Designing a minibinder against a ring-hydroxylating oxygenase

The target is the alpha subunit of an aromatic ring-hydroxylating oxygenase from Pseudomonadota: MLHETQVALAKRIFALIDERGTDMSDSCSSNPVSAYNCAAVLKQERRRLFTDRPVLITASCQVKSPGDYLTDDRCGVPILLVRNRDGILNAFANVCRHRGARLANGCGRDATAFVCPYHGWGYNLDGKLRLLAPRGAFPGLECEHTDLVCLPVAERHGLVWVLPKPGGTIDEETLLPGLDDEIASYSLADFTHFGTRALEKRLNWKLAVDTFLESWHIDKLHKATINPIFLPGIGLVDTFGDNMRLTFPRRSIVDMRSQPEQSWDLLRHTLVVYVLFPNTLLNWQGRHFEIWRMFPADDKDPDNCVAEASLYPPTPIHTEQARAHWTRNFDLLMDVVEKEDFDLAEQIQRGFHSRMQENITFGRHEPALAYYHERLRMALTPA

The starting binder has 65 residues: MTFEEVKEKYLKAKARFYAKLAELRKVAQGALNKEQLAIMDEYNEVDIEYLKAKAEYEKEKGRRR

Predicted starting complex, target first:
């Protein structure tokens, strides 16, 4: 984030602190409960949000070196992401062309090829078939027609997207509209992937996203955990096409205010939430990043969610003390979000099935929720 | 080459092929390291050699019918 932007955001926060206010919409709005519990909506989302649209997979630092790879099954297409010997990032359907087995699971480093565990078909890091075991059993087979199915991939400012649709293209200029220079300024490629954890919850994936889009609940729901750190009920909301930047001040920002403006370091005193439409939260936590990716857990039941979190420290982890620090940080993150936010969201999801309520209400102090659901409705409407 | 020489070359290539196929199937699956890649590359050479020896043997065997 450029220093001029940090100063401008800091001044807006100080004005809101003085007014005891927050960024507001012009009016309250409603969102239908059917957005969260309708199987027909889920079917359209799978197609329009998770197949026909680029999906953020990871940060570049997780797949930095030749032979680094990861697999991703979250969007309904099994994805194999691998950096080849020339340093080019490739994406494939993780589907062997023999009889459809998965080539690899998890993630790893220093891969030279992938051999299917079922019958031993082998592929190089460019997805080309190089091993038929045995070759004599496959006479007349044209290897170019049996290569892995390529998926479009984009690597931009230390983030990686895949389009889980063969033969498509990714327009990289649409990934981070108005945010390219700002995201680039963090140098995400220099961060470290510490780990990835997942929560399986009985709630709609959008209800999981919703909990990150306002700070009003902090002094109630997070009284003992997060409330001592943050100024509750104060936030900036800025929009960038389908994307948003949410800025939530820490209580420590008051100490910054007395310092010379040229010395202000907003990023030390705020949570910055980049809502990367539709399902990704890139969170700046003062010194490190975390990435949340929210998915439907299956194609049939909108009440099932997988919430995936990845933690990105600013420096490599070389000591047991540093490892223990980041383990405690990750444990706290996952514990608070699950037990304080998502356990309540499961109650909300169950409550939707009672049919006591056809719509939920977004207050004027919740403009990010109103904008997010407006963009979702637009994305689900045929062009 | 005589038919017996072609047959012997075929039987030797066949034995070597099945030995290398068994080795490959035991050690090579999923993401391969450099050592496993070398095993894969040797297998590919032996597989091609076996197919050539088999084709020559079957051609000479057909001429003797």
């Amino acid at each position: 984030m450029l220093h001029e932007t940090q100063v401008a955001l800091a001044k807006r926060i100080f004005a809101l602190i003085d007014e005891r206010g927050t960024d507001m919409s012009d009016s309250c709005s409603s969102n239908p409960v059917s957005a969260y519990n309708c199987a027909a909506v889920l079917k359209q989302e799978r197609r329009r949000l998770f197949t026909d649209r680029p999906v953020l997979i990871t940060a570049s630092c997780q797949v930095k070196s030749p032979g680094d790879y990861l697999t991703d099954d979250r969007c309904g297409v099994p994805i194999l992401l691998v950096r080849n010997r020339d340093g080019i990032l490739n994406a494939f359907a993780n589907v062997c062309r023999h009889r459809g087995a998965r080539l690899a699971n998890g993630c790893g480093r220093d891969a030279t090829a992938f051999v299917c565990p079922y019958h031993g078909w082998g592929y190089n890091l460019d997805g080309k078939l190089r091993l038929l075991a045995p070759r004599g059993a496959f006479p007349g087979l044209e290897c170019e027609h049996t290569d892995l199915v390529c998926l479009p991939v984009a690597e931009r400012h230390g983030l990686v997207w895949v389009l889980p649709k063969p033969g498509g293209t990714i327009d990289e200029e649409t990934l981070l509209p108005g945010l390219d220079d700002e995201i680039a300024s963090y140098s995400l490629a220099d961060f470290t992937h510490f780990g990835t954890r997942a929560l399986e919850k009985r709630l709609n994936w959008k209800l999981a996203v919703d909990t990150f889009l306002e700070s009003w609940h902090i002094d109630k729901l997070h009284k003992a955990t997060i409330n001592p750190i943050f100024l509750p009920g104060i936030g900036l909301v800025d929009t960038f096409g389908d994307n948003m930047r949410l800025t939530f001040p820490r209580r420590s920002i008051v100490d910054m205010r007395s310092q010379p403006e040229q010395s202000w370091d907003l990023l030390r005193h705020t949570l910055v939430v980049y809502v990367l439409f539709p399902n990704t939260l890139l969170n700046w936590q003062g010194r490190h990043f975390e990435i949340w990716r929210m998915f439907p857990a299956d194609d049939k039941d909108p009440d099932n969610c997988v919430a995936e979190a990845s933690l990105y420290p600013p420096t490599p982890i070389h000591t047991e003390q540093a490892r223990a620090h980041w383990t405690r940080n990750f444990d706290l993150l996952m514990d608070v979000v699950e037990k304080e936010d998502f356990d309540l969201a499961e109650q909300i999801q169950r409550g939707f099935h009672s049919r006591m309520q056809e719509n939920i209400t977004f207050g004027r102090h919740e403009p990010a929720l109103a904008y997010y659901h407006e963009r979702l409705r637009m994305a689900l409407t045929p062009a | 080459m005589t038919f017996e020489e072609v047959k012997e070359k075929y039987l030797k290539a066949k034995a070597r092929f099945y030995a290398k196929l068994a080795e490959l199937r035991k050690v090579a699956q999923g993401a391969l390291n450099k050592e496993q890649l070398a095993i894969m590359d040797e297998y590919n050479e032996v597989d091609i050699e076996y197919l050539k020896a088999k084709a020559e043997y079957e051609k000479e065997k057909g001429r003797r019918r």

The site comprises target Tyr69, Leu103 and much of the stretch from Asp110 to Gly136, mostly loops with some strand and helix. The binder meets it with two helices and their connecting loop. All structures here are computed, and every verdict on binding comes from a prediction about the interface, not from a measurement.

1. Binder Leu24, in the first helix, packs against target Leu131, while Ala28, in the loop, only grazes target Val115. What do L24F and A28M do to the starting design? The mutant is a better predicted binder and becomes the best design so far. Phe24 spans target Val115, Gly120 and Leu131, and Met28 reaches His119 and Gly120. Elsewhere, binder Leu37 and Met40 now touch target Arg130, and Asp41 forms a salt bridge with it, though contacts with Pro117, Ala133 and Pro134 are lost. The larger nonpolar side chains probably cover surface that was left open, but their shares of the gain cannot be separated.

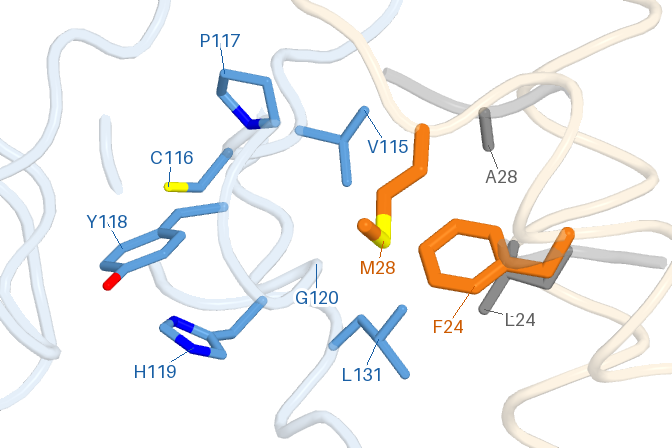
L24F and A28M near target Val115, His119, Gly120 and Leu131, with old side chains gray, new ones orange and target residues blue. Only one of the repeated predictions is pictured each time, with dashes for its possible hydrogen bonds; the discussion ignores those that don't recur across predictions.

2. Binder Met28 now lies against target His119 and Gly120, and Asp41, in the second helix, pairs with target Arg130. How does the design fare with M28L and D41V? It ranks far worse, with no reliable bound position from which to read contacts. Valine cannot make the salt bridge, and branched leucine may fit less well than flexible methionine. Either could be responsible.

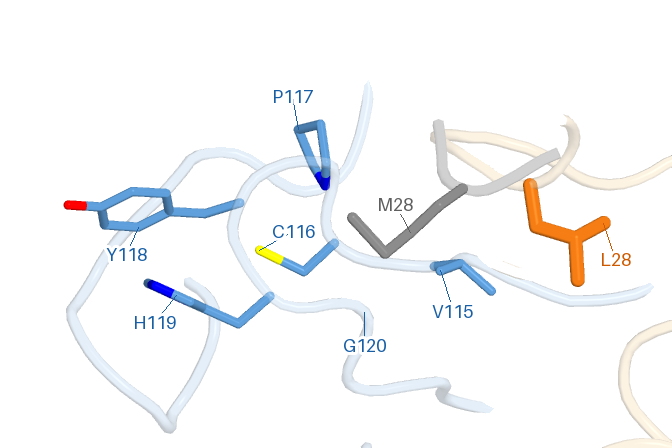
M28L beside the target stretch from Val115 to Gly120.

3. In the binder's second helix, Lys34 brushes target Thr112, Leu37 packs on Thr112 and Arg130, and Asn44 touches Leu131 while hydrogen-bonding to the Arg130 backbone. What follows from K34Y, L37F and N44Y? These replacements are predicted to impair binding severely, and the binder's placement becomes uncertain. Three rigid aromatic rings may be too bulky for this face of the helix.

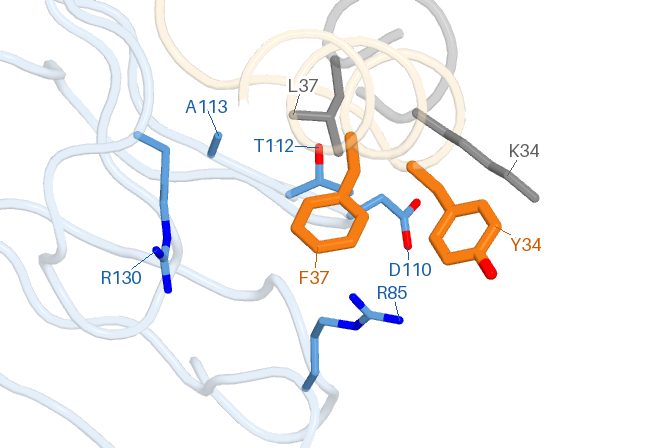
L37F and K34Y near target Asp110, Thr112, Ala113 and Arg130.

4. Binder Leu32, in the loop, hydrogen-bonds through its backbone to target Thr112 and Ala113 and rests its side chain on Ala113 and Val115. What happens when L32K is combined with M28F, at the contact with target His119 and Gly120? The mutant underperforms badly in silico and has no dependable docking. Lysine would bring a charge onto a nonpolar patch, a plausible cost, although the ring at position 28 could also interfere.

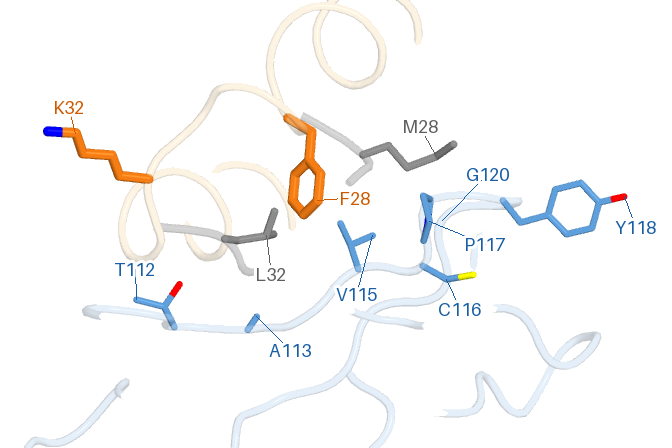
L32K and M28F, overlaid on the earlier design's pose, near target Thr112, Ala113, Val115 and Gly120.

5. Binder Gly30 makes a backbone hydrogen bond with the backbone of target Val115, and Lys34 sits at the edge of Thr112. How do G30S and K34G compare with the best design so far? They give a much poorer predicted binder, whose position cannot be trusted. Glycine permits backbone angles and close approaches that serine disfavors, so the loop may need it at position 30. A new glycine at 34 could also loosen the start of the second helix.

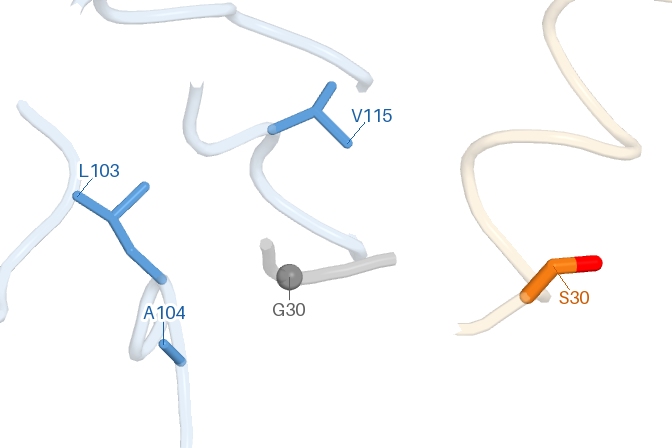
G30S, overlaid on the earlier design's pose, beside target Leu103, Ala104 and Val115.

6. Binder Gln29 skims target Val115 and Pro117, Leu32 sits on Ala113 and Val115, and Ile48 lightly touches Arg135. Where do Q29D, L32R and I48P leave the design? It ranks far worse, and no convincing complex emerges. Arginine again puts a charge at position 32, while proline is likely to disrupt the second helix, so there is more than one suspect.

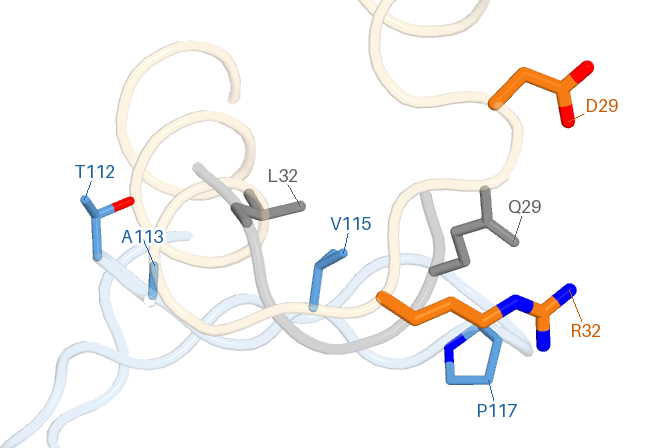
L32R and Q29D, overlaid on the earlier design's pose, near target Thr112, Ala113, Val115 and Pro117.

7. Binder Phe24, Met28 and Leu32 together cover target Ala113, Val115, His119, Gly120 and Leu131. What is the effect of F24S, M28L and L32P? Predicted binding is greatly impaired, and the bound arrangement is left in doubt. Serine gives up the ring's nonpolar surface, and proline lacks the backbone NH that lets a residue donate a hydrogen bond. Both losses could plausibly loosen the fit.

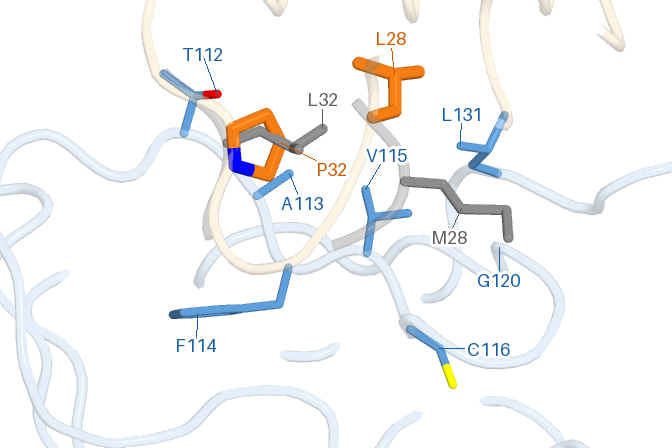
L32P and M28L near target Thr112, Ala113, Val115, Gly120 and Leu131.

8. Binder Met40 packs against target Arg130 and Leu131, and Asn44 bonds to the Arg130 backbone and touches Leu131. How does the mutant with M40D and N44L rank? Far worse, with no well-defined position on the target. Aspartate could in principle pair with the arginine, but here it probably puts a short, charged group where Leu131 favors a nonpolar partner. Leu44 also forfeits a side-chain hydrogen bond, at an unknown cost.

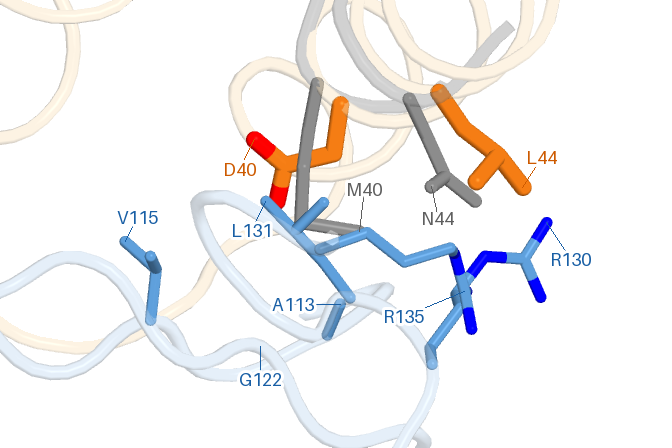
M40D and N44L, overlaid on the earlier design's pose, near target Gly122, Arg130 and Leu131.

9. Binder Phe24 covers target Val115, Gly120 and Leu131, the backbone of Asn33 bonds to Thr112, and Tyr43 leans on Leu131. What comes of F24V, N33F and Y43M? The result is a far poorer predicted binder that cannot be placed with confidence. Valine may be too short to bridge Val115 and Leu131, though the other replacements could contribute. The design from mutant 1 remains the best so far.

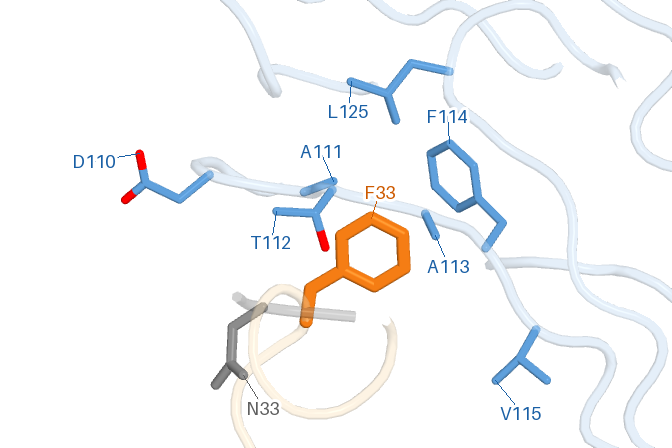
N33F, overlaid on the earlier design's pose, beside target Asp110 to Val115.

10. Binder Leu37 touches target Thr112 and Arg130, Tyr43 touches Leu131, and Asn44 touches Leu131 and bonds to the Arg130 backbone. What do L37R, Y43L and N44R bring? The mutant outperforms the best design so far in silico and takes its place. Arg37 hydrogen-bonds to the target's Thr112 backbone and to Asn124, Leu43 packs on Leu131 and Ala133, and Arg44 keeps the bond to Arg130. Binder Phe17 settles on target Ala133 and Pro134, while Met28 loses its hold on His119 and Gly120. The added bonds and packing may outweigh the repulsion expected from placing both new arginines near target Arg130, and Arg44 near Arg135 too.

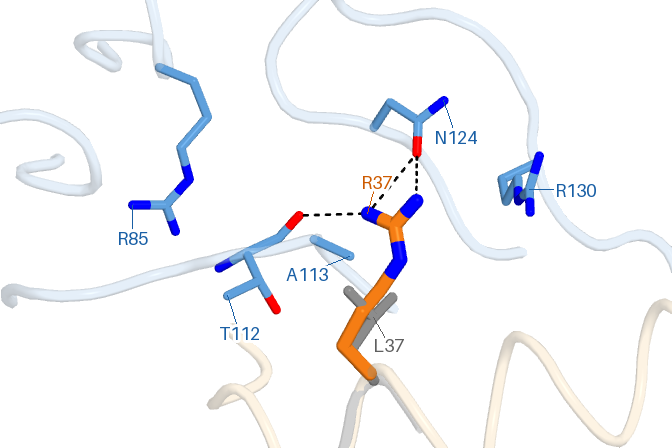
L37R among target Thr112, Ala113, Asn124 and Arg130.

11. Binder Phe17, in the first helix, rests on target Ala133 and Pro134, and Arg37 bonds to Thr112 and Asn124. What happens with F17Y and R37L? The mutant ranks far worse. Tyr17 makes only glancing contact with Ala133 and Pro134, and Leu37 packs on Thr112 and Arg130 without the hydrogen bonds. Leucine served at 37 in earlier designs, which casts some suspicion on tyrosine's polar hydroxyl, but the lost bonds may matter as well.

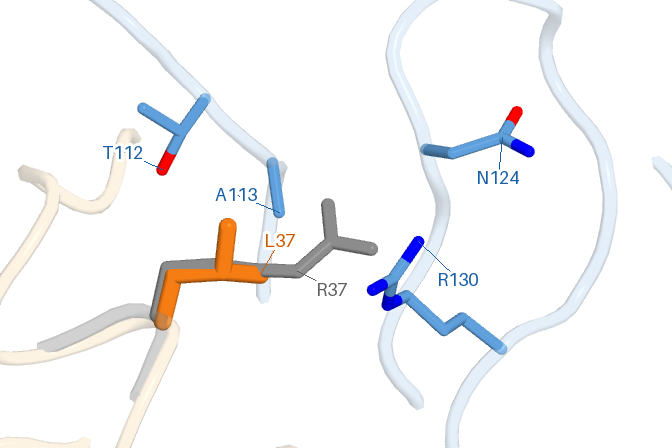
R37L near target Thr112, Ala113, Asn124 and Arg130.

12. Binder Lys26, in the loop, has no lasting contact with the target, while Arg44 bonds to the target's Arg130 backbone and lies near the positive charges of Arg130 and Arg135. How do K26P and R44I perform? They are predicted to improve binding, and this mutant is now the best design so far. Ile44 packs on target Arg130 and Leu131, and binder Met40 shifts from Arg130 toward Gly122, although Arg37 loses its bond to Asn124. Trading charge repulsion for nonpolar packing is a likely benefit. Pro26 makes no steady contact either, but might help by stiffening the loop.

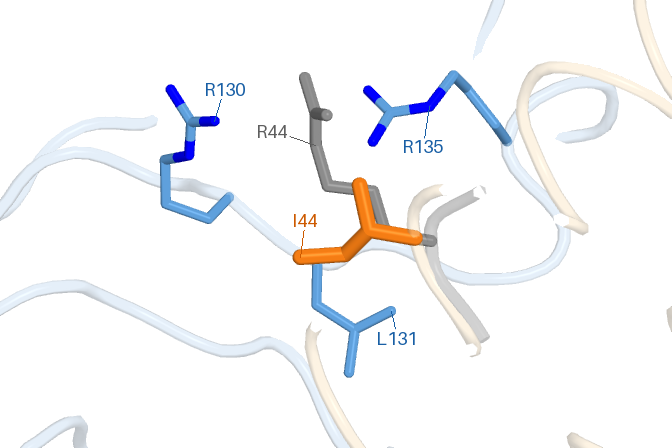
R44I beside target Arg130, Leu131 and Arg135.

13. Binder Ala31 packs on target Tyr69 and Phe114, the Asn33 backbone bonds to Thr112, and Ile44 lies on Arg130 and Leu131. What is the result of A31F, N33R and I44V? The mutant underperforms in silico and is set aside. All three positions keep their partners, and Phe31 adds target Ala111. However, binder Arg25 loses a hydrogen bond to the target's His119 backbone, Met40 leaves Gly122, and Arg37 approaches the like charge of Arg130. Small shifts in fit may be to blame, but the contacts do not single out a replacement.

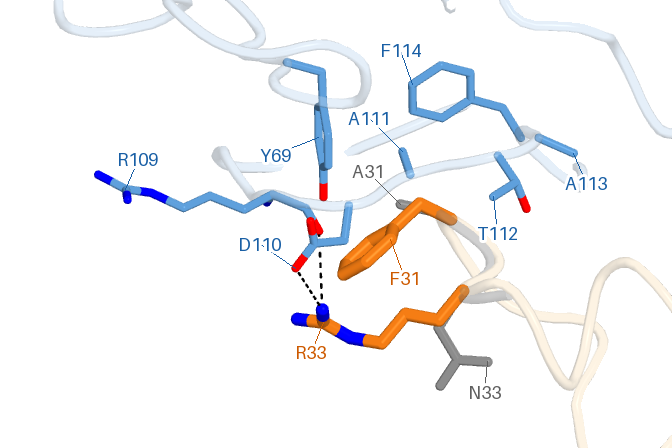
A31F and N33R near target Tyr69, Ala111, Thr112 and Phe114.

The best design overall is mutant 12, which carries L24F, K26P, A28M, L37R, Y43L and N44I relative to the start. It ranks far better than the starting design, and its interface is predicted with confidence: MTFEEVKEKYLKAKARFYAKLAEFRPVMQGALNKEQRAIMDELIEVDIEYLKAKAEYEKEKGRRR

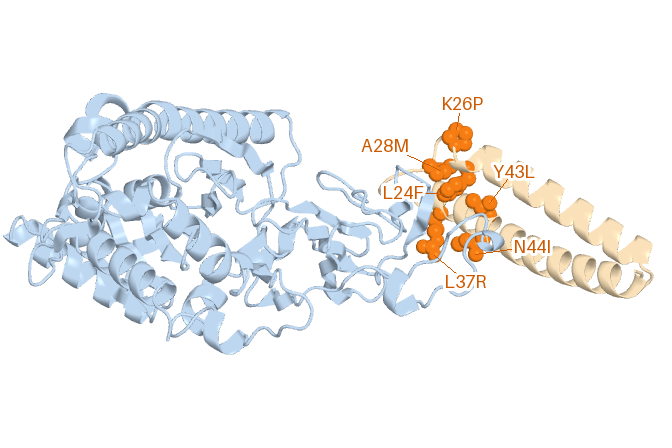
The final complex, with the target pale blue, the binder pale orange and side chains that differ from the start as orange spheres.

The predictions favor a binder whose loop, from Gly30 to Asn33, hydrogen-bonds through its backbone to target Thr112, Ala113 and Val115. That loop does best with glycine at 30, alanine at 31 against target Tyr69 and Phe114, and nonpolar leucine at 32. Target Leu131 is best surrounded by hydrophobic side chains, here binder Phe24, Met40, Leu43 and Ile44, with Phe17 covering Ala133 and Pro134. Polar groups suit exposed target backbone: binder Arg25 reaches His119, Arg37 reaches Thr112, and Asp47 reaches Arg135, which Ile48 and Leu51 also pack against.

The predictions argue against charge or proline at 32, small residues at 24, aspartate at 40, tyrosine at 17, several new aromatic rings along the second helix, and keeping a positive charge at 44 near the target's arginines. Every mutant combines replacements, so these preferences remain inferences about individual positions.